The target was a death-on-curing family protein from Methanomicrobiaceae, possibly a single domain of it, and the binder was a 69-residue helical miniprotein.

Target sequence: MVDLTVKMIIEVQIHIIMASKHQEDERTEGLVRDYGTLDYLVDEMNYINDSCTKAALMLHGIASRHPFYQGNKRTALAIAEIILMLEGGWYIAAEDEAIDLYVREVACYQHDLNEVKCWLQKNCQKM

Starting binder: MSELERLREEAYRVLRELRESGGSEREATLFEAFAAIVEEQGDPELARKQLAVFRRLARRHRRRIAAAR

Co-folded model of the target and the binder:
Amino acid sequence: MVDLTVKMIIEVQIHIIMASKHQEDERTEGLVRDYGTLDYLVDEMNYINDSCTKAALMLHGIASRHPFYQGNKRTALAIAEIILMLEGGWYIAAEDEAIDLYVREVACYQHDLNEVKCWLQKNCQKM
Amino acid sequence: MSELERLREEAYRVLRELRESGGSEREATLFEAFAAIVEEQGDPELARKQLAVFRRLARRHRRRIAAAR
């Protein structure tokens, strides 16, 4: 298991923003609005053994708590997918549009942590 | 050339294969996110996992396309 750190989450956000073609993303790489949220989420992972629960924590936590100025949804999804692939050998096998819609719903507080965990369980396939 | 450098060069070839096999922009973005973690840790084992993951995704896309015809 890779030891996920706040620095790694920020590096993932930087790469996502640098690859983006969206004008609203310009000059937002590495800009953290709420370091406390990132610290909290990384600390909470230390008490979780299940890869699906870890991925749900990161997806829900980053998407809904908005620790970055831009890229929260995309970073949340990427971190969750990395955990699933590295620890469990799973990937999210849903259509991109369905994933985008679901993550937007999470960012808008429409799903709690348990619901996100259940959604991942239903939509992941073994690699 | 170091093992990590060699693995990074191989990873870019695998990304090209993924795109040519019908891989999505989301999967390419995930590749870059994975690469960020590999670079941060400097760990050849993690680099090998990145290669394995994205080779499998590319093969899955090729099989999907072949089965549809």

The site was mostly helical. It combined nonpolar target residues (M8, V12, I82, M85, L86) with polar and charged ones (K7, E11, H15, E81, D96), and the binder faced it with helices 2 and 3. All structures and binding outcomes here were computed, and none was tested experimentally. Each step made swaps in the parent sequence, the best binder up to that point.

Checked L30N+R56L in silico; it looked like a binder downgrade. In helix 2, L30 had packed against the target's A78, E81, I82 and M85, whereas asparagine kept only A78 and hydrogen-bonded to E81. In helix 3, L56 still touched target M127 but lost arginine's hydrogen bond to its backbone. Reduced nonpolar coverage was a plausible cost.

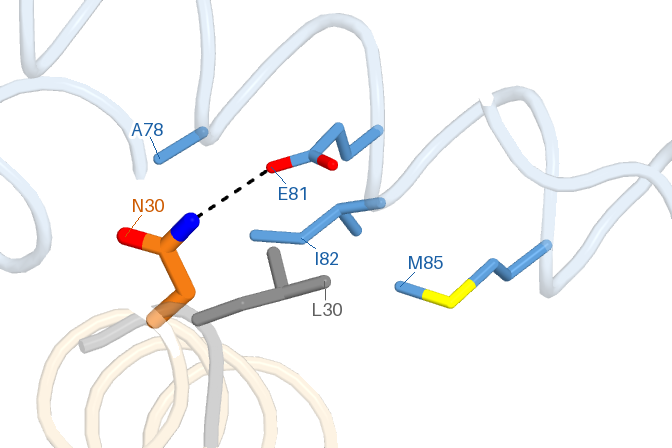
L30N beside target A78, E81, I82 and M85, with the old side chain gray, the new one orange and target residues blue. Throughout, dashed lines are the polar contacts of just the one model drawn; the text goes by what most predictions agree on, which may be fewer bonds.

When it came to R56S, predicted binding stayed about where it was. Serine gave up the hydrogen bond and nearly all contact with target M127. That contact therefore seemed dispensable, which pointed to L30N as the likelier problem in the previous step. The parent sequence was kept.

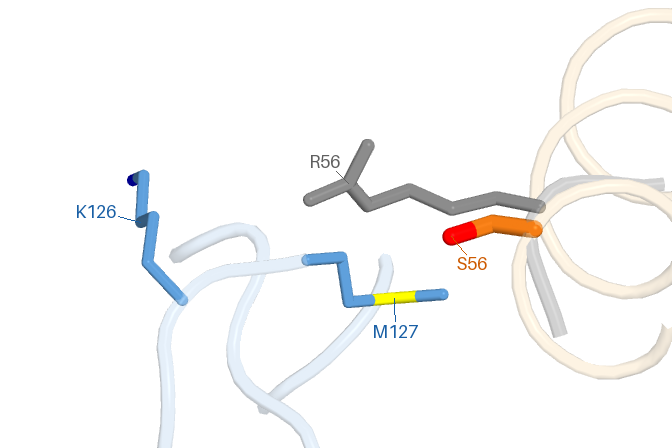
R56S near target K126 and M127.

The A36N+Q41Y+L46W variant looked like a far worse binder than the parent sequence in the prediction. A36 had rested on target H15, loop residue Q41 on M8, and L46 had grazed L86. All three replacements were bulkier, so crowding was possible, but no reliable pose emerged to show it.

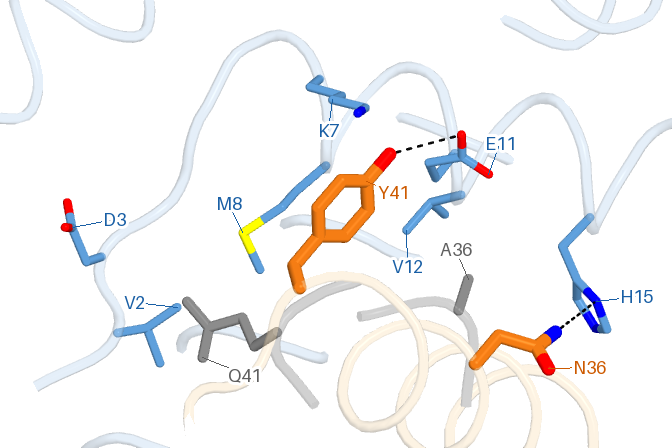
Q41Y and A36N with target residues including M8, V12 and H15.

On the matter of E32S, predicted binding improved greatly. The helix 2 glutamate had hardly reached target H15, while serine packed against it. Binder Q50 and V53 also gained contact with target L86, though a few contacts elsewhere were lost. A small, uncharged side chain may have let the helix settle better, but the contacts only partly explained so large a gain. E32S entered the parent sequence.

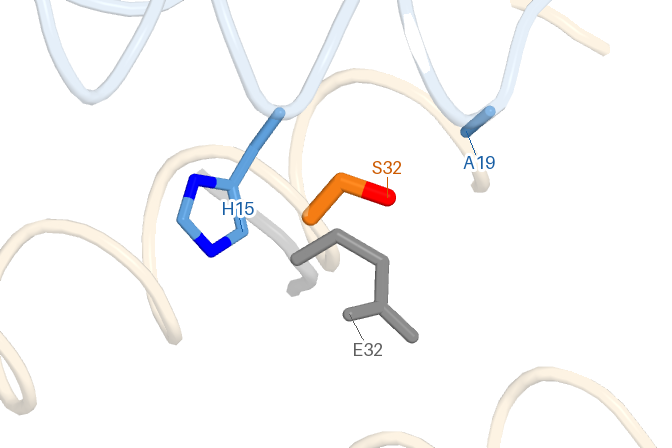
E32S beside target H15 and A19.

Checked E40Q+Q50F+R56A in silico; it looked like a major downgrade. E40, at the end of helix 2, had lain across the target's K7, M8 and E11 and formed a salt bridge with K7; glutamine only brushed them. F50 lost the hydrogen bond to the target's M1 backbone and most contact with L86, and A56 scarcely reached M127. Given the tolerance of R56S, the first two swaps were the stronger suspects.

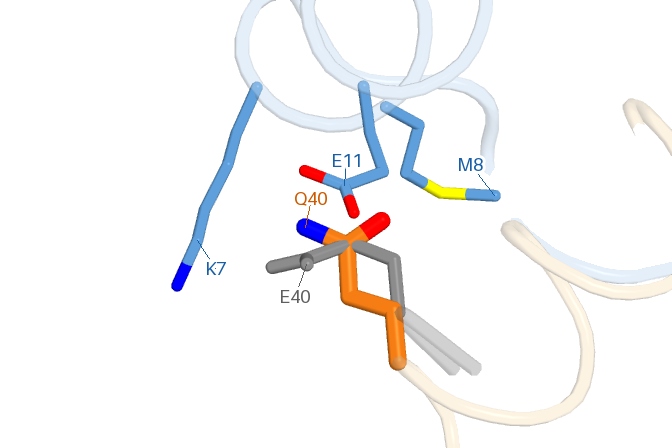
E40Q opposite target K7, M8 and E11.

When it came to Y12I+R26M, predicted binding got much worse. Binder Y12, in helix 1, had been marginal to the interface. R26, early in helix 2, had formed salt bridges with target E81 and D96, hydrogen-bonded to the I92 backbone and packed on L77 and I99. The variant had no dependable pose. Methionine could not supply those polar bonds, a likely cause, although Y12I might also have disturbed the binder's fold.

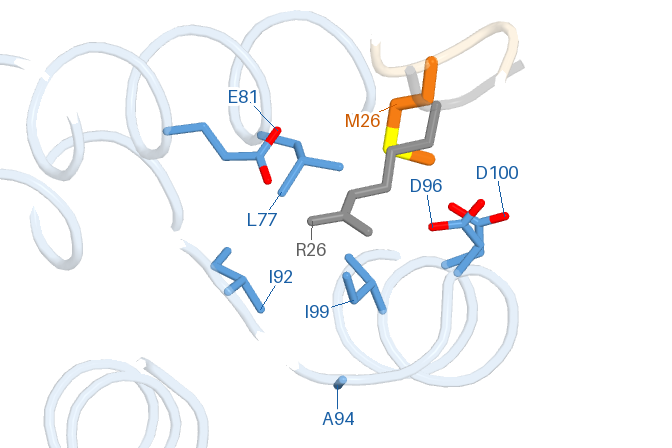
R26M among target residues including E81, I92, D96 and I99.

The F34N+I37F variant was predicted to bind far worse than the parent sequence. In mid-helix 2, F34 had covered the target's I82, M85 and L86, and asparagine retained only I82. F37 added target V2, L4 and M8 to isoleucine's V12 and I82. The wider reach did not rescue the pair, perhaps because a polar group now faced the nonpolar patch, or because the ring at 37 fitted poorly.

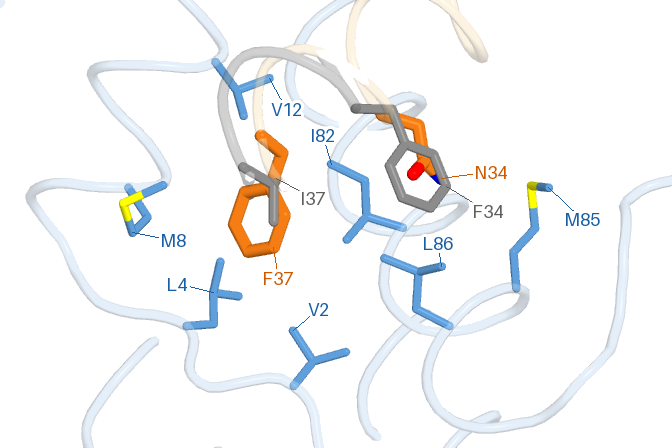
I37F and F34N against target residues including M8, V12, I82, M85 and L86.

On the matter of I37V+E40M, computed binding improved. Valine kept target I82 and traded V12 for M8. Methionine preserved the packing on target K7, M8 and E11, shedding both the K7 salt bridge and the like-charge approach to E11. Since Q40 had also been neutral but had lost that packing, nonpolar contact may have mattered more than charge removal. Neither swap was isolated, and both joined the parent sequence.

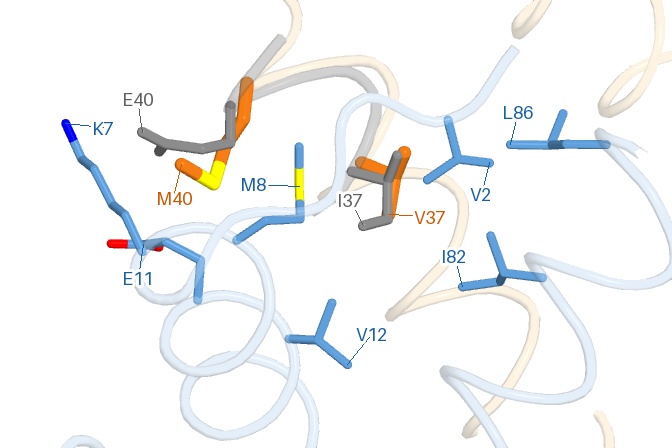
I37V and E40M near target K7, M8, E11, V12 and I82.

Checked R26E+L30I+R56K in silico; it looked like a steep downgrade. Glutamate at 26 held no stable contact, probably repelled by target E81 and D96, and binder S24 lost its hydrogen bond to D96. The branched I30 touched target A78 in place of E81 and M85, while K56 largely let go of M127. Charge reversal was the most natural explanation, though not a separately tested one.

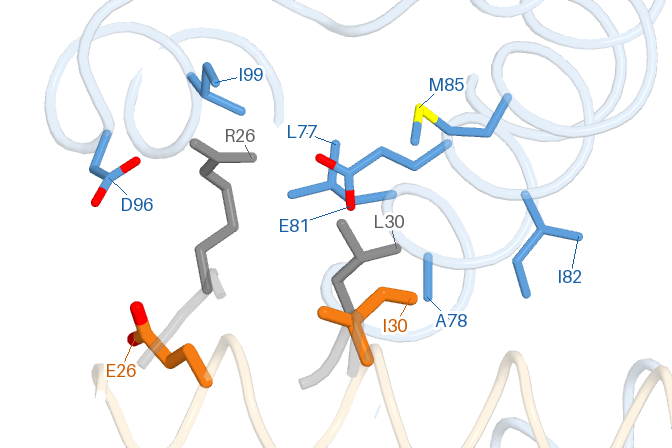
R26E and L30I with target residues including A78, E81, M85 and D96.

When it came to L46K, modelled binding was essentially unchanged. This helix 3 leucine had only skimmed target M1, and lysine reached D3 to form a salt bridge. An ion pair at the rim may have gained little over interacting with water. The swap was not kept.

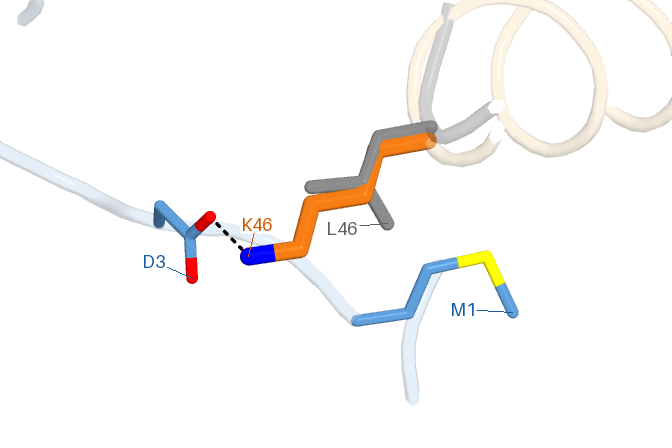
L46K near target M1 and D3.

The L30P+R56E variant looked like a far worse binder than the parent sequence, as modelled. No trustworthy pose remained to compare with L30's packing on target E81 and M85 or R56's bond to M127. Proline lacks the backbone NH that a helix needs and could have distorted helix 2. Glutamate might also have been unwelcome near the target's C-terminus.

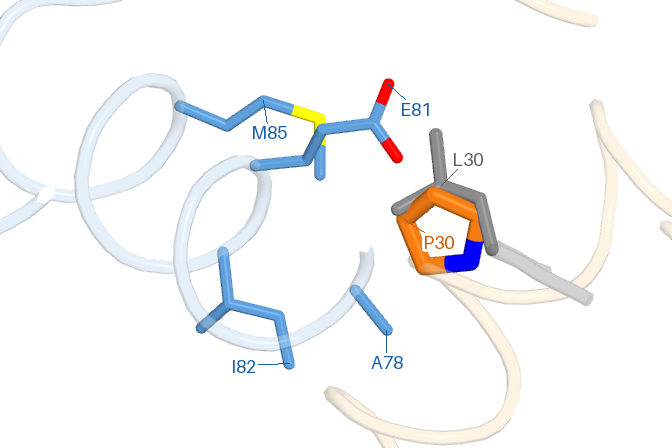
L30P with target A78, E81, I82 and M85.

On the matter of E25M+L30M+F34M, predicted binding suffered badly. M25 lost glutamate's hydrogen bond to target H22. M30 kept the contacts with target E81 and M85, while M34 held M85 and L86 but dropped I82. Nonpolar character alone was apparently not enough: flexible methionines may have filled the patch less well, and the lost hydrogen bond could have contributed.

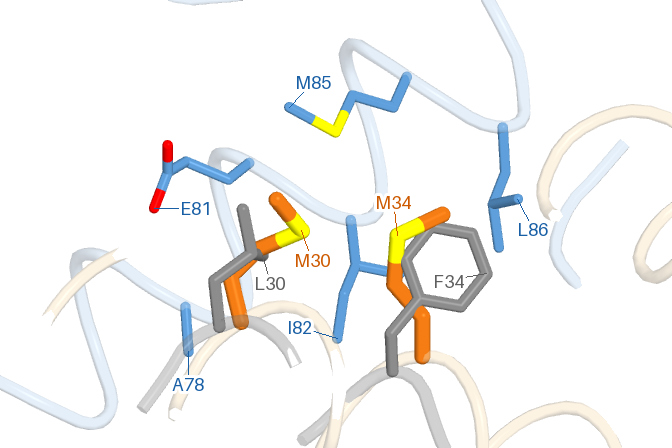
F34M and L30M over target A78, E81, I82, M85 and L86.

Checked F34H in silico; it looked like a large downgrade. Histidine still met target I82 and L86 but missed M85, and binder K49 and Q50 lost their contacts with target M1. This lone swap showed that position 34 mattered in its own right. Together with the asparagine and methionine variants, it suggested a need for a large nonpolar ring spanning the whole patch.

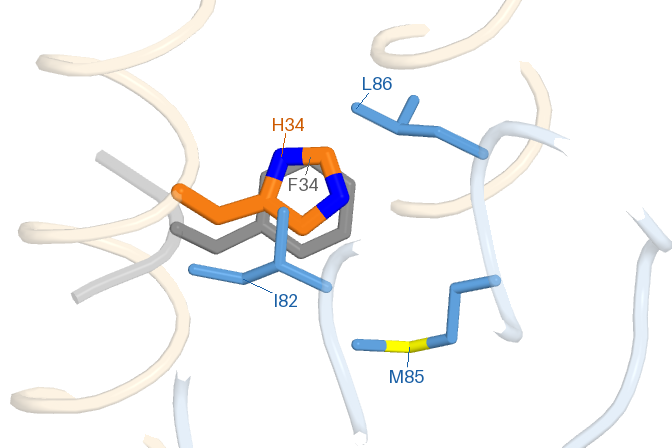
F34H against target I82, M85 and L86.

When it came to L30N+A36E+V53F, predicted binding got much worse. N30 hydrogen-bonded to target E81 but lost M85. E36 replaced alanine's packing on target H15 with a like-charge approach to E11. In helix 3, F53 left target L86 and spread over M85, G89, W90, Y91 and M127. The pose shifted, and R26 lost its packing on target L77 and I99. Repulsion, added bulk and poorer packing could each have contributed.

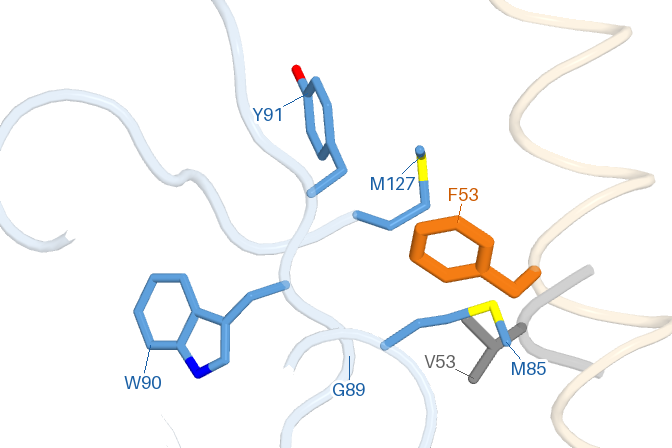
V53F near target M85, G89, W90, Y91 and M127, with the old binder laid onto the new pose.

The K49H variant was predicted to bind neither better nor worse than the parent sequence. The helix 3 residue exchanged packing on target M1 for a hydrogen bond to the L86 backbone, apparently an even trade at the edge of the site. K49 stayed.

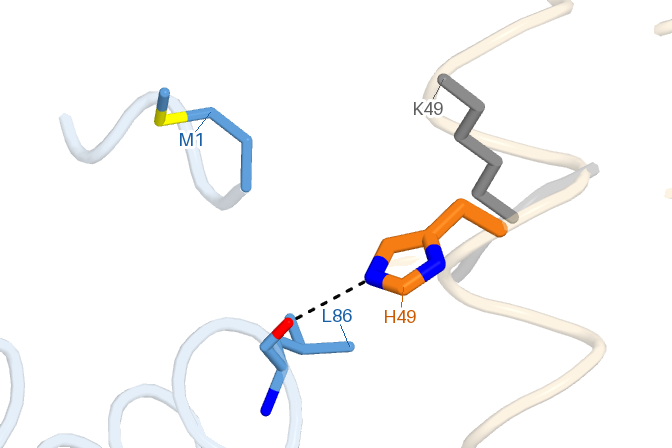
K49H with target M1 and L86.

On the matter of T29N+A33G+E39L, predicted binding improved. All three lay in helix 2. Asparagine kept threonine's contact with target I16 and added R74. Glycine gave up most of alanine's packing on target V12, and position 39 barely met H15 before or after. Binder S32 regained contact with H15, and R26 recovered its bond to the I92 backbone while losing L77. Removing the methyl at 33 may have let the helix sit closer, but no swap could be credited alone. All three were carried forward.

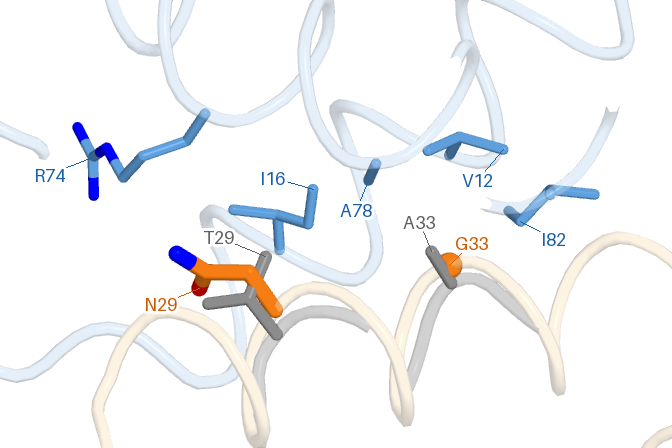
T29N and A33G near target V12, I16, R74, A78 and I82.

The best design overall carried T29N+E32S+A33G+I37V+E39L+E40M. It had a confidently modelled interface and was predicted to bind far better than the start.

Final binder: MSELERLREEAYRVLRELRESGGSEREANLFSGFAAVVLMQGDPELARKQLAVFRRLARRHRRRIAAAR

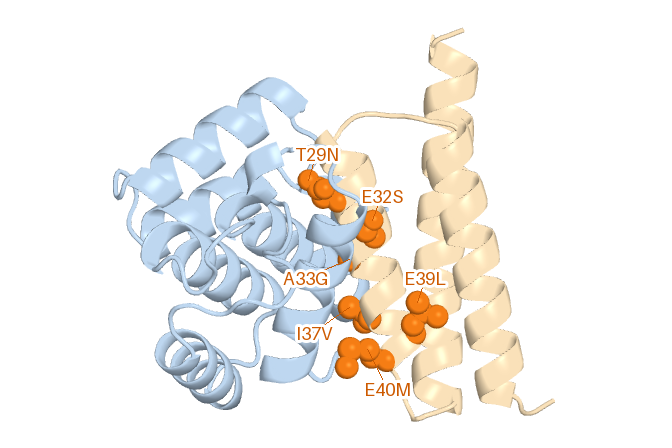
The final complex, with the target pale blue, the binder pale orange and side chains that differ from the start as orange spheres.

For this target, the predictions favored an interface carried by binder helix 2. The clearest preferences were phenylalanine at 34, over target I82, M85 and L86, and a small serine in place of glutamate at 32, beside target H15. Combined swaps also supported arginine at 26 for target E81 and D96, leucine at 30 against M85, compact residues at 33, 36 and 37, asparagine at 29 near I16 and R74, and methionine at 40 across K7, M8 and E11. Binder positions 46, 49 and 56 each tolerated a substitution without benefit.

The predictions disfavored a polar residue at 34 and, less directly, loss of the positive charge at 26, polar or helix-breaking residues at 30, an acid at 36 near target E11, and added bulk at 37 or 53. Extra contacts at the rim counted for less than a close fit along helix 2.